A histidine sits at one edge of a patch rich in methionine, on the helical surface of ClpS, the ATP-dependent Clp protease adapter protein from a cyanobacterium. This patch is the site for a 69-residue minibinder. All structures here are computed, as is every verdict on whether binding rises, falls or holds; nothing is measured.

Target sequence: MSTQVINKPDTKSNTKRRHDPGYKVLLHNDSYNTMEYVVQVLMETVSLSEPQAVSVMMETHQTGVGLVTTCALEHAEFYCESLKSRGLTSTIEPAE

Starting binder: DEQEFHFTVEDEADAIAVLAFLHRVRERHVKRGGEQGRRDARYILRMIREYEKAFARALERKAATGESQ

Computed backbone of the complex, before any changes:
């Protein structure tokens, strides 16, 4: 049982993750690619399952932008460039 | 050109194309079968139903402004 003698807990967690960024990989809507192609590319380049890829495609279709994945900067840059090389429109941004 | 990626929720022709695509994906997983096939098919069906709800709401907004009563 813990003794709660700490009056002003500075509960700054001991979890030392580097300010936990991560970068969002975003897919943007476009009028050039078919739904099937978008799903195929997501599966091939980001290794999403088909249901996951369809979900991202539907989000992108319905809202204009879909979240593909969140990962470390180097991986996010790689995914973004790979998606662009396959003709999709992609950006990255900090996850905050 | 029924395979366009572009769409707005209020466009009935686009909604039909999206639903046709989703049903094709769902059928593929139903045919694959097994536990994973059934899970994936149910997940796709859920997306179909959520999309249908969004479209139905868009139609209701249109009807309200078009003065059905």
């Amino acid at each position: 049982m813990s003794t709660q003698v700490i009056n002003k807990p500075d509960t700054k967690s001991n979890t030392k993750r580097r300010h936990d960024p991560g970068y969002k990989v975003l897919l943007h809507n476009d009028s050039y690619n078919t739904m099937e192609y978008v799903v195929q590319v997501l599966m091939e380049t980001v290794s999403l399952s088909e249901p996951q890829a369809v979900s991202v495609m539907m989000e992108t279709h319905q809202t204009g932008v879909g979240l593909v994945t969140t990962c470390a900067l180097e991986h996010a840059e790689f995914y973004c460039e790979s998606l662009k090389s396959r003709g999709l429109t992609s950006t990255i941004e900090p996850a905050e | 050109d029924e395979q366009e990626f572009h769409f707005t929720v209020e466009d009935e022709a686009d909604a039909i194309a999206v639903l046709a695509f989703l049903h094709r994906v769902r059928e593929r997983h139903v045919k694959r079968g097994g536990e994973q096939g059934r899970r994936d098919a149910r997940y796709i069906l859920r997306m179909i139903r959520e999309y249908e709800k969004a479209f139905a709401r868009a139609l209701e907004r249109k009807a309200a402004t078009g003065e059905s009563q």

The binder's first helix lays Val18, Phe21, Leu22 and Val25 across the site, while its second contributes Asp40, Tyr43, Ile44, Met47 and Tyr51. Each variant is made from and compared with the baseline, the best design so far. Substitutions are always in the binder.

Problem: Assume glutamate 4, a loop residue with no steady hold on the target, is changed to asparagine. Is binding predicted to drop?

Solution: No, it is predicted to stay about level, and the baseline stands. Asn4 rests against the target's Ser31 and hydrogen-bonds to its backbone. A bond from a flexible loop may do little more than replace one to water.

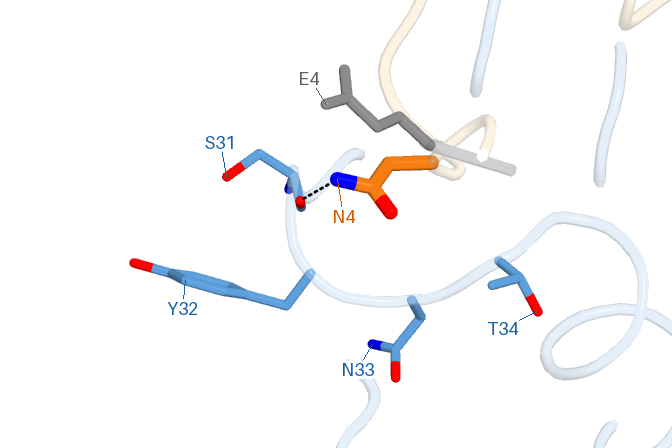
Glutamate 4 to asparagine near the target's Ser31, Tyr32, Asn33 and Thr34, with the old side chain gray, the new one orange and target residues blue. Dashes in these pictures mark polar contacts in a single prediction; the discussion ignores those that don't recur across predictions.

Problem: Valine 25, in the first helix, lies against the target's Glu50 and Val54, and isoleucine 44, in the second, against Pro51 and Val54. Do valine 25 to phenylalanine and isoleucine 44 to proline make a better or a worse binder?

Solution: A far worse one, by prediction. Phe25 keeps the same partners, but Pro44 loses its hold. The pose shifts, taking the binder's Asp40 off Pro51 and bringing its Phe7 and Thr8 to the target's Gln62. Proline removes a branched side chain and tends to disrupt helices, a plausible cause, though the bulkier Phe25 may contribute.

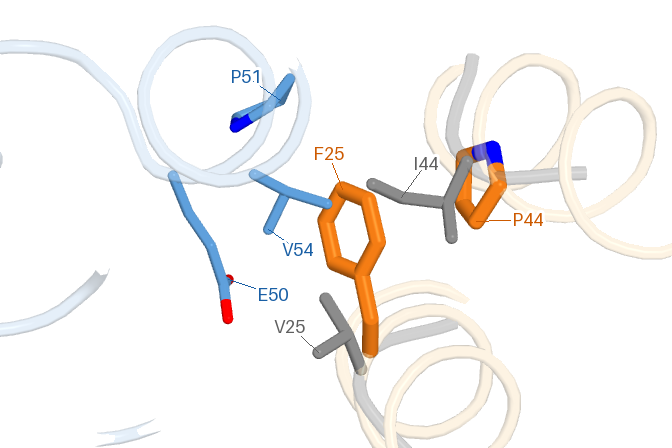
Valine 25 to phenylalanine and isoleucine 44 to proline, with the target's Glu50, Pro51 and Val54.

Problem: Arginine 28, in the first helix, forms a salt bridge with the target's Glu50, while alanine 54, in the second, grazes Gln62. Is the modelled interaction reinforced by arginine 28 to phenylalanine with alanine 54 to glutamate?

Solution: No, it is predicted to be severely undermined. Neither new residue keeps a steady contact. An uncharged ring cannot replace the salt bridge, which may explain the loss, but the effect of Glu54 cannot be separated out.

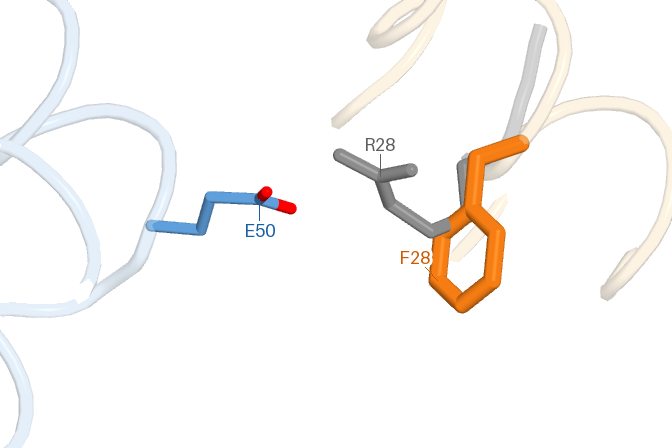
Arginine 28 to phenylalanine, with the target's Glu50.

Problem: Does the glutamate 4 to valine variant, which alters that unengaged loop residue, lose predicted affinity?

Solution: No, predicted affinity is roughly preserved, and Glu4 stays. Val4 only brushes the target's Ser31, Asn33 and Thr34. With charged, polar and nonpolar residues faring alike, this position probably contributes little.

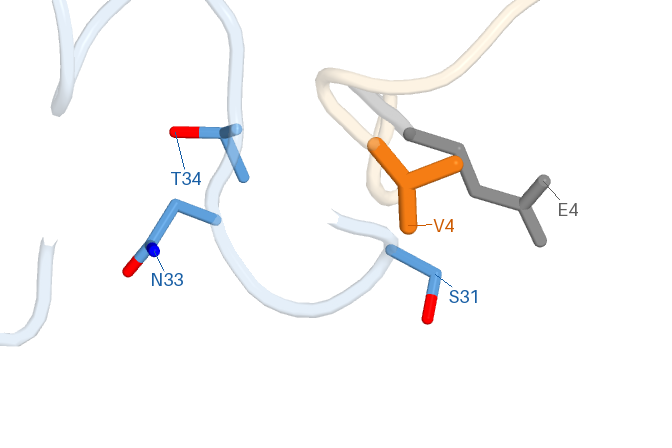
Glutamate 4 to valine, with the target's Ser31, Asn33 and Thr34.

Problem: Leucine 22, in the first helix, rests on the target's Met58. Is any binding penalty expected from leucine 22 to methionine?

Solution: None is predicted, and no bonus either, so Leu22 stays. Met22 reaches Val54 as well as Met58, but the binder's Ile44 loses touch with Val54. One hydrophobic contact seems to be traded for another.

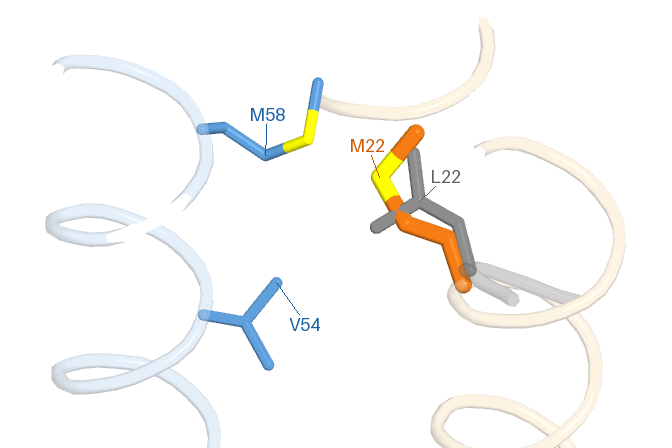
Leucine 22 to methionine, with the target's Val54 and Met58.

Problem: Assume phenylalanine 5, a loop residue without a regular partner on the target, is changed to tyrosine. Is binding predicted to drop?

Solution: No, it is predicted to hold about steady. Tyr5 settles against the target's His61, but this peripheral contact apparently adds little. The baseline is unchanged.

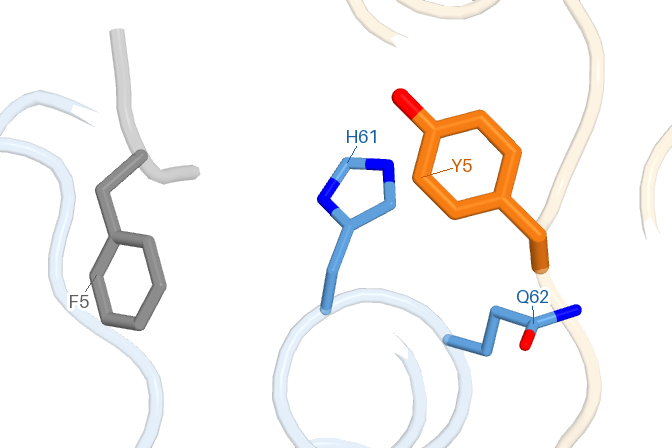
Phenylalanine 5 to tyrosine near the target's His61 and Gln62, with the old binder laid onto the new pose.

Problem: Does isoleucine 44 to alanine, which shortens the side chain covering the target's Pro51 and Val54, make a better or a worse binder?

Solution: A much worse binder is predicted. Ala44 holds neither residue. The binder's Val18, Val25 and Tyr51 also lose touch with His61, Glu50 and Gln62 respectively, although Phe7 gains Gln62. Alanine suits helices, so missing hydrophobic bulk is the likely cause, one that also fits the proline variant.

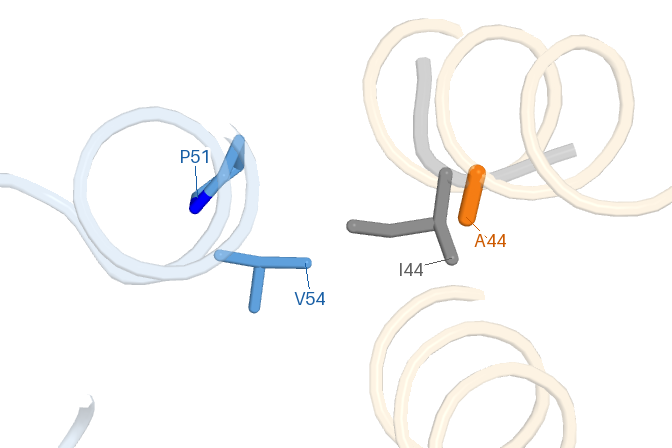
Isoleucine 44 to alanine, with the target's Pro51 and Val54.

Problem: Phenylalanine 7, in the loop, has no lasting target contact, while valine 18, in the first helix, sits against Met35, Met58 and His61. Is the modelled interaction reinforced by phenylalanine 7 to tyrosine with valine 18 to alanine?

Solution: Yes, it is predicted to be reinforced, and this variant becomes the baseline. The pose shifts: Tyr7 lies against the target's Met58 and Gln62, and the backbone of the binder's Thr8 hydrogen-bonds to Gln62. Ala18 keeps both methionines but gives up His61. Tyrosine's ring and hydroxyl may suit the border between nonpolar and polar surface, and alanine may let the binder resettle, but neither can be credited alone.

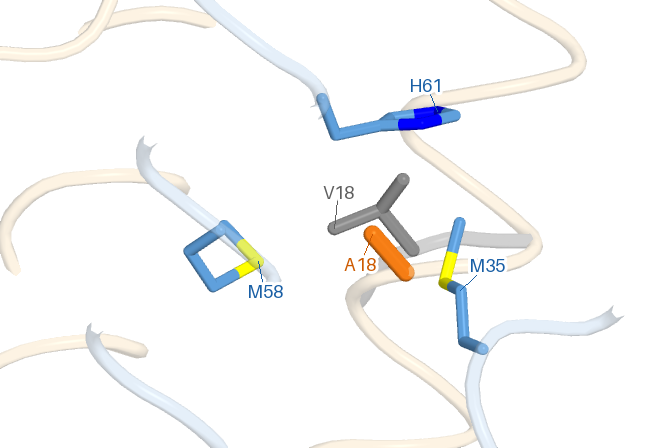
Valine 18 to alanine, with the target's Met35, Met58 and His61.

Problem: Serine 68, in the binder's tail, does not engage the target. Does the serine 68 to proline variant lose predicted affinity?

Solution: No, it is computed to bind about as well, and Ser68 stays. Pro68 also makes no steady contact, and in this loop it presumably has no helix to disturb.

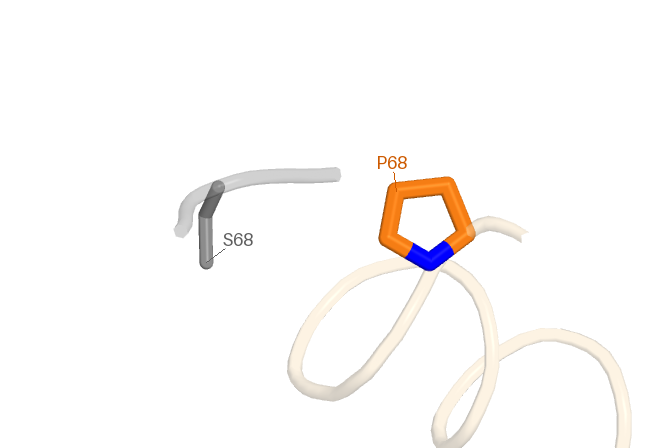
Serine 68 to proline, with the old binder laid onto the new pose and no target residue close enough to draw.

Problem: Methionine 47, in the second helix, lies across the target's Val54 and Ser55. Is any binding penalty expected from methionine 47 to aspartate?

Solution: Yes, a large penalty is predicted. Asp47 touches and hydrogen-bonds to Ser55 but leaves Val54, as do the binder's Phe21 and Val25. In the shifted pose, the binder's Tyr51 gains a hydrogen bond to His61, while Thr8 loses its bond to Gln62. New polar bonds apparently cannot pay for uncovering Val54 and placing a charge beside it.

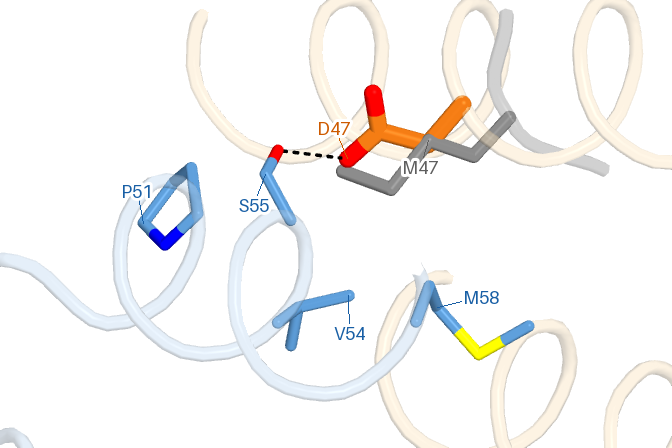
Methionine 47 to aspartate, with the target's Pro51, Val54, Ser55 and Met58.

Problem: In the first helix, phenylalanine 21 nestles among the target's Met35, Glu36, Val39, Val54 and Met57, and leucine 22 meets Met58. Assume phenylalanine 21 to glutamine and leucine 22 to glutamate are introduced. Is binding predicted to drop?

Solution: Yes, it is predicted to drop sharply. No reliable pose emerges, so new contacts cannot be described. Polar side chains probably match this greasy center poorly, though each substitution's share is unknown.

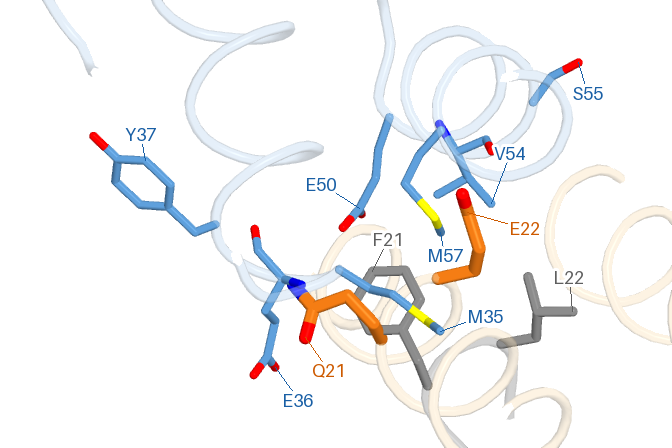
Phenylalanine 21 to glutamine and leucine 22 to glutamate, laid onto the earlier design's pose, near target residues including Met35, Glu36, Val54 and Met57.

Problem: Alanine 18 touches the target's Met35 and Met58. Does alanine 18 to threonine make a better or a worse binder?

Solution: A better one, by prediction, and it becomes the baseline. Thr18 has the same partners, so the contacts do not explain the gain. Its branched side chain may fit the methionines more snugly than alanine does.

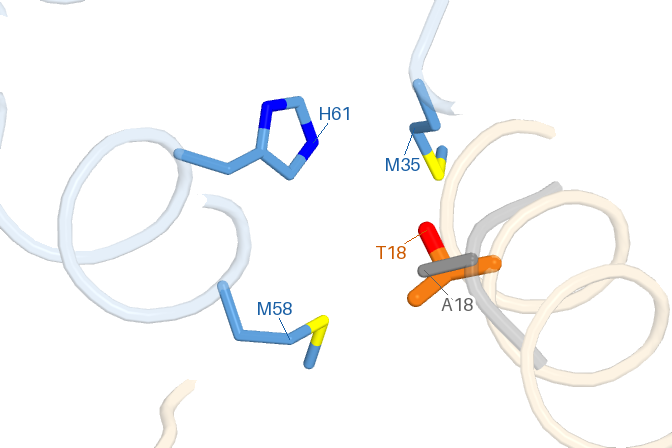
Alanine 18 to threonine, with the target's Met35, Met58 and His61.

Problem: In this baseline, the loop's phenylalanine 5 skims the target's Ser55. Is the modelled interaction reinforced by phenylalanine 5 to tyrosine?

Solution: No, it is predicted to be undermined. Tyr5 finds no steady partner, and so faint a lost contact hardly explains the result. The same substitution was neutral in the starting design, so its effect seems to depend on its surroundings.

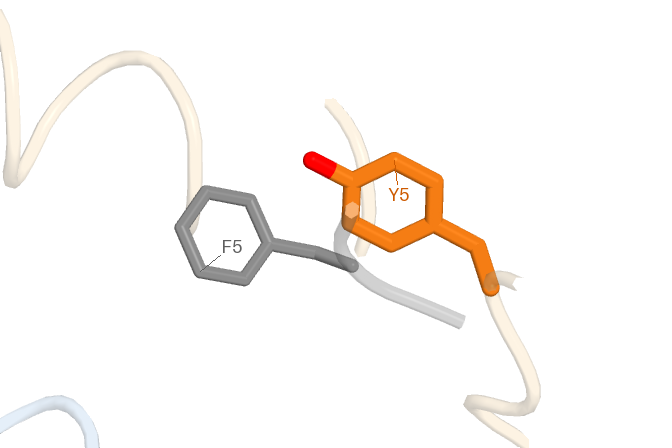
Phenylalanine 5 to tyrosine, with the old binder laid onto the new pose and no target residue near enough to draw.

Problem: Arginine 28 pairs with the target's Glu50, and aspartate 40, in the second helix, leans on Pro51. Does the variant with arginine 28 to serine and aspartate 40 to threonine lose predicted affinity?

Solution: Yes, affinity is predicted to fall. Thr40 still meets Pro51, but Ser28 makes no steady contact. The binder's Phe21 also leaves Val54, while Met47 gains Met58. Both variants lacking Arg28 fare worse, which points to the salt bridge, though neither changes it alone.

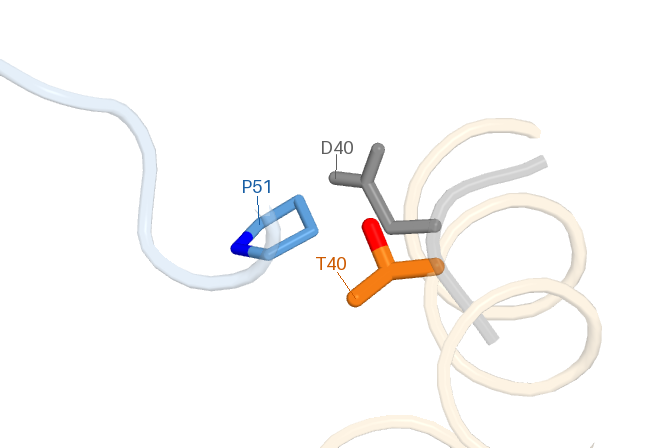
Aspartate 40 to threonine, with the target's Pro51.

Problem: Phenylalanine 5 lightly touches the target's Ser55, and the binder's phenylalanine 55, in the second helix, has no steady target contact. Is any binding penalty expected from phenylalanine 5 to tyrosine with phenylalanine 55 to leucine?

Solution: Yes, a penalty is predicted. Neither new residue engages the target, and the binder's Asp14 no longer rests on His61. Tyr5 alone is already unfavorable in this baseline, so Leu55 need not be responsible.

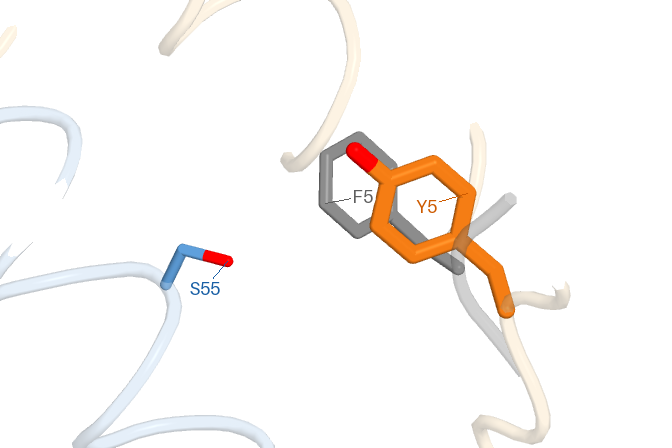
Phenylalanine 5 to tyrosine, with the target's Ser55.

Problem: Assume lysine 62, in the second helix and clear of the target, is changed to arginine. Is binding predicted to drop?

Solution: No, it is predicted to stay about level, and the baseline stands. Arg62 keeps the positive charge and likewise has no target partner, which probably explains the indifference.

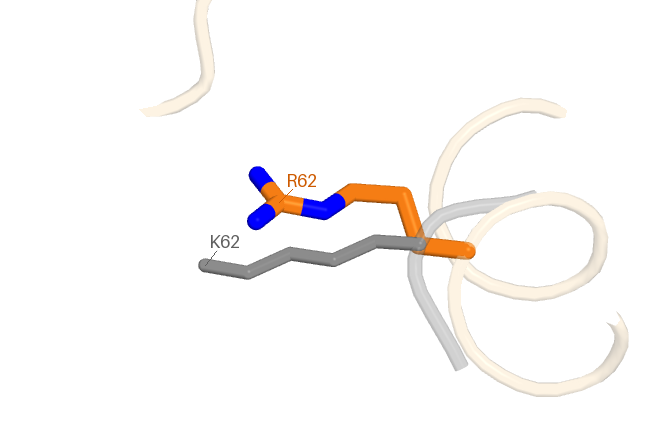
Lysine 62 to arginine, with no target residue close enough to draw.

The best design overall carries phenylalanine 7 to tyrosine and valine 18 to threonine, the latter by way of alanine. It is predicted to bind better than the start, with a confidently modelled interface.

Final binder: DEQEFHYTVEDEADAIATLAFLHRVRERHVKRGGEQGRRDARYILRMIREYEKAFARALERKAATGESQ

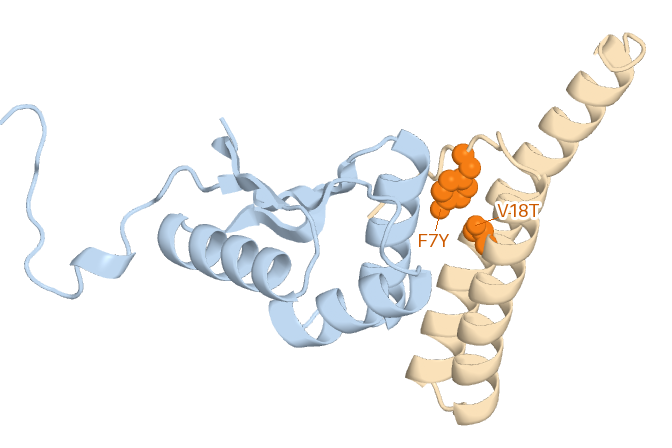
The whole final complex, with the target pale blue, the binder pale orange and side chains that differ from the start as orange spheres.

The predictions favor a hydrophobic center: the binder's Phe21 among the target's Met35, Val39, Val54 and Met57, leucine or methionine at position 22 against Met58, and Val25, Ile44 and Met47 around Val54. Beside it they prefer threonine to alanine at position 18, in a design whose Tyr7 covers Met58 and Gln62.

At the rim, the favored design pairs the binder's Arg28 and His29 with the target's Glu50, Arg24 with Glu36, Asp14 with His61, and the Thr8 backbone with Gln62, though none of these links is tested alone. The substitutions tried at binder positions 4, 62 and 68 matter little. The predictions argue against alanine or proline at 44, aspartate at 47, polar residues at 21 and 22 together, tyrosine at 5 in the final design and, less certainly, giving up the positive charge at 28.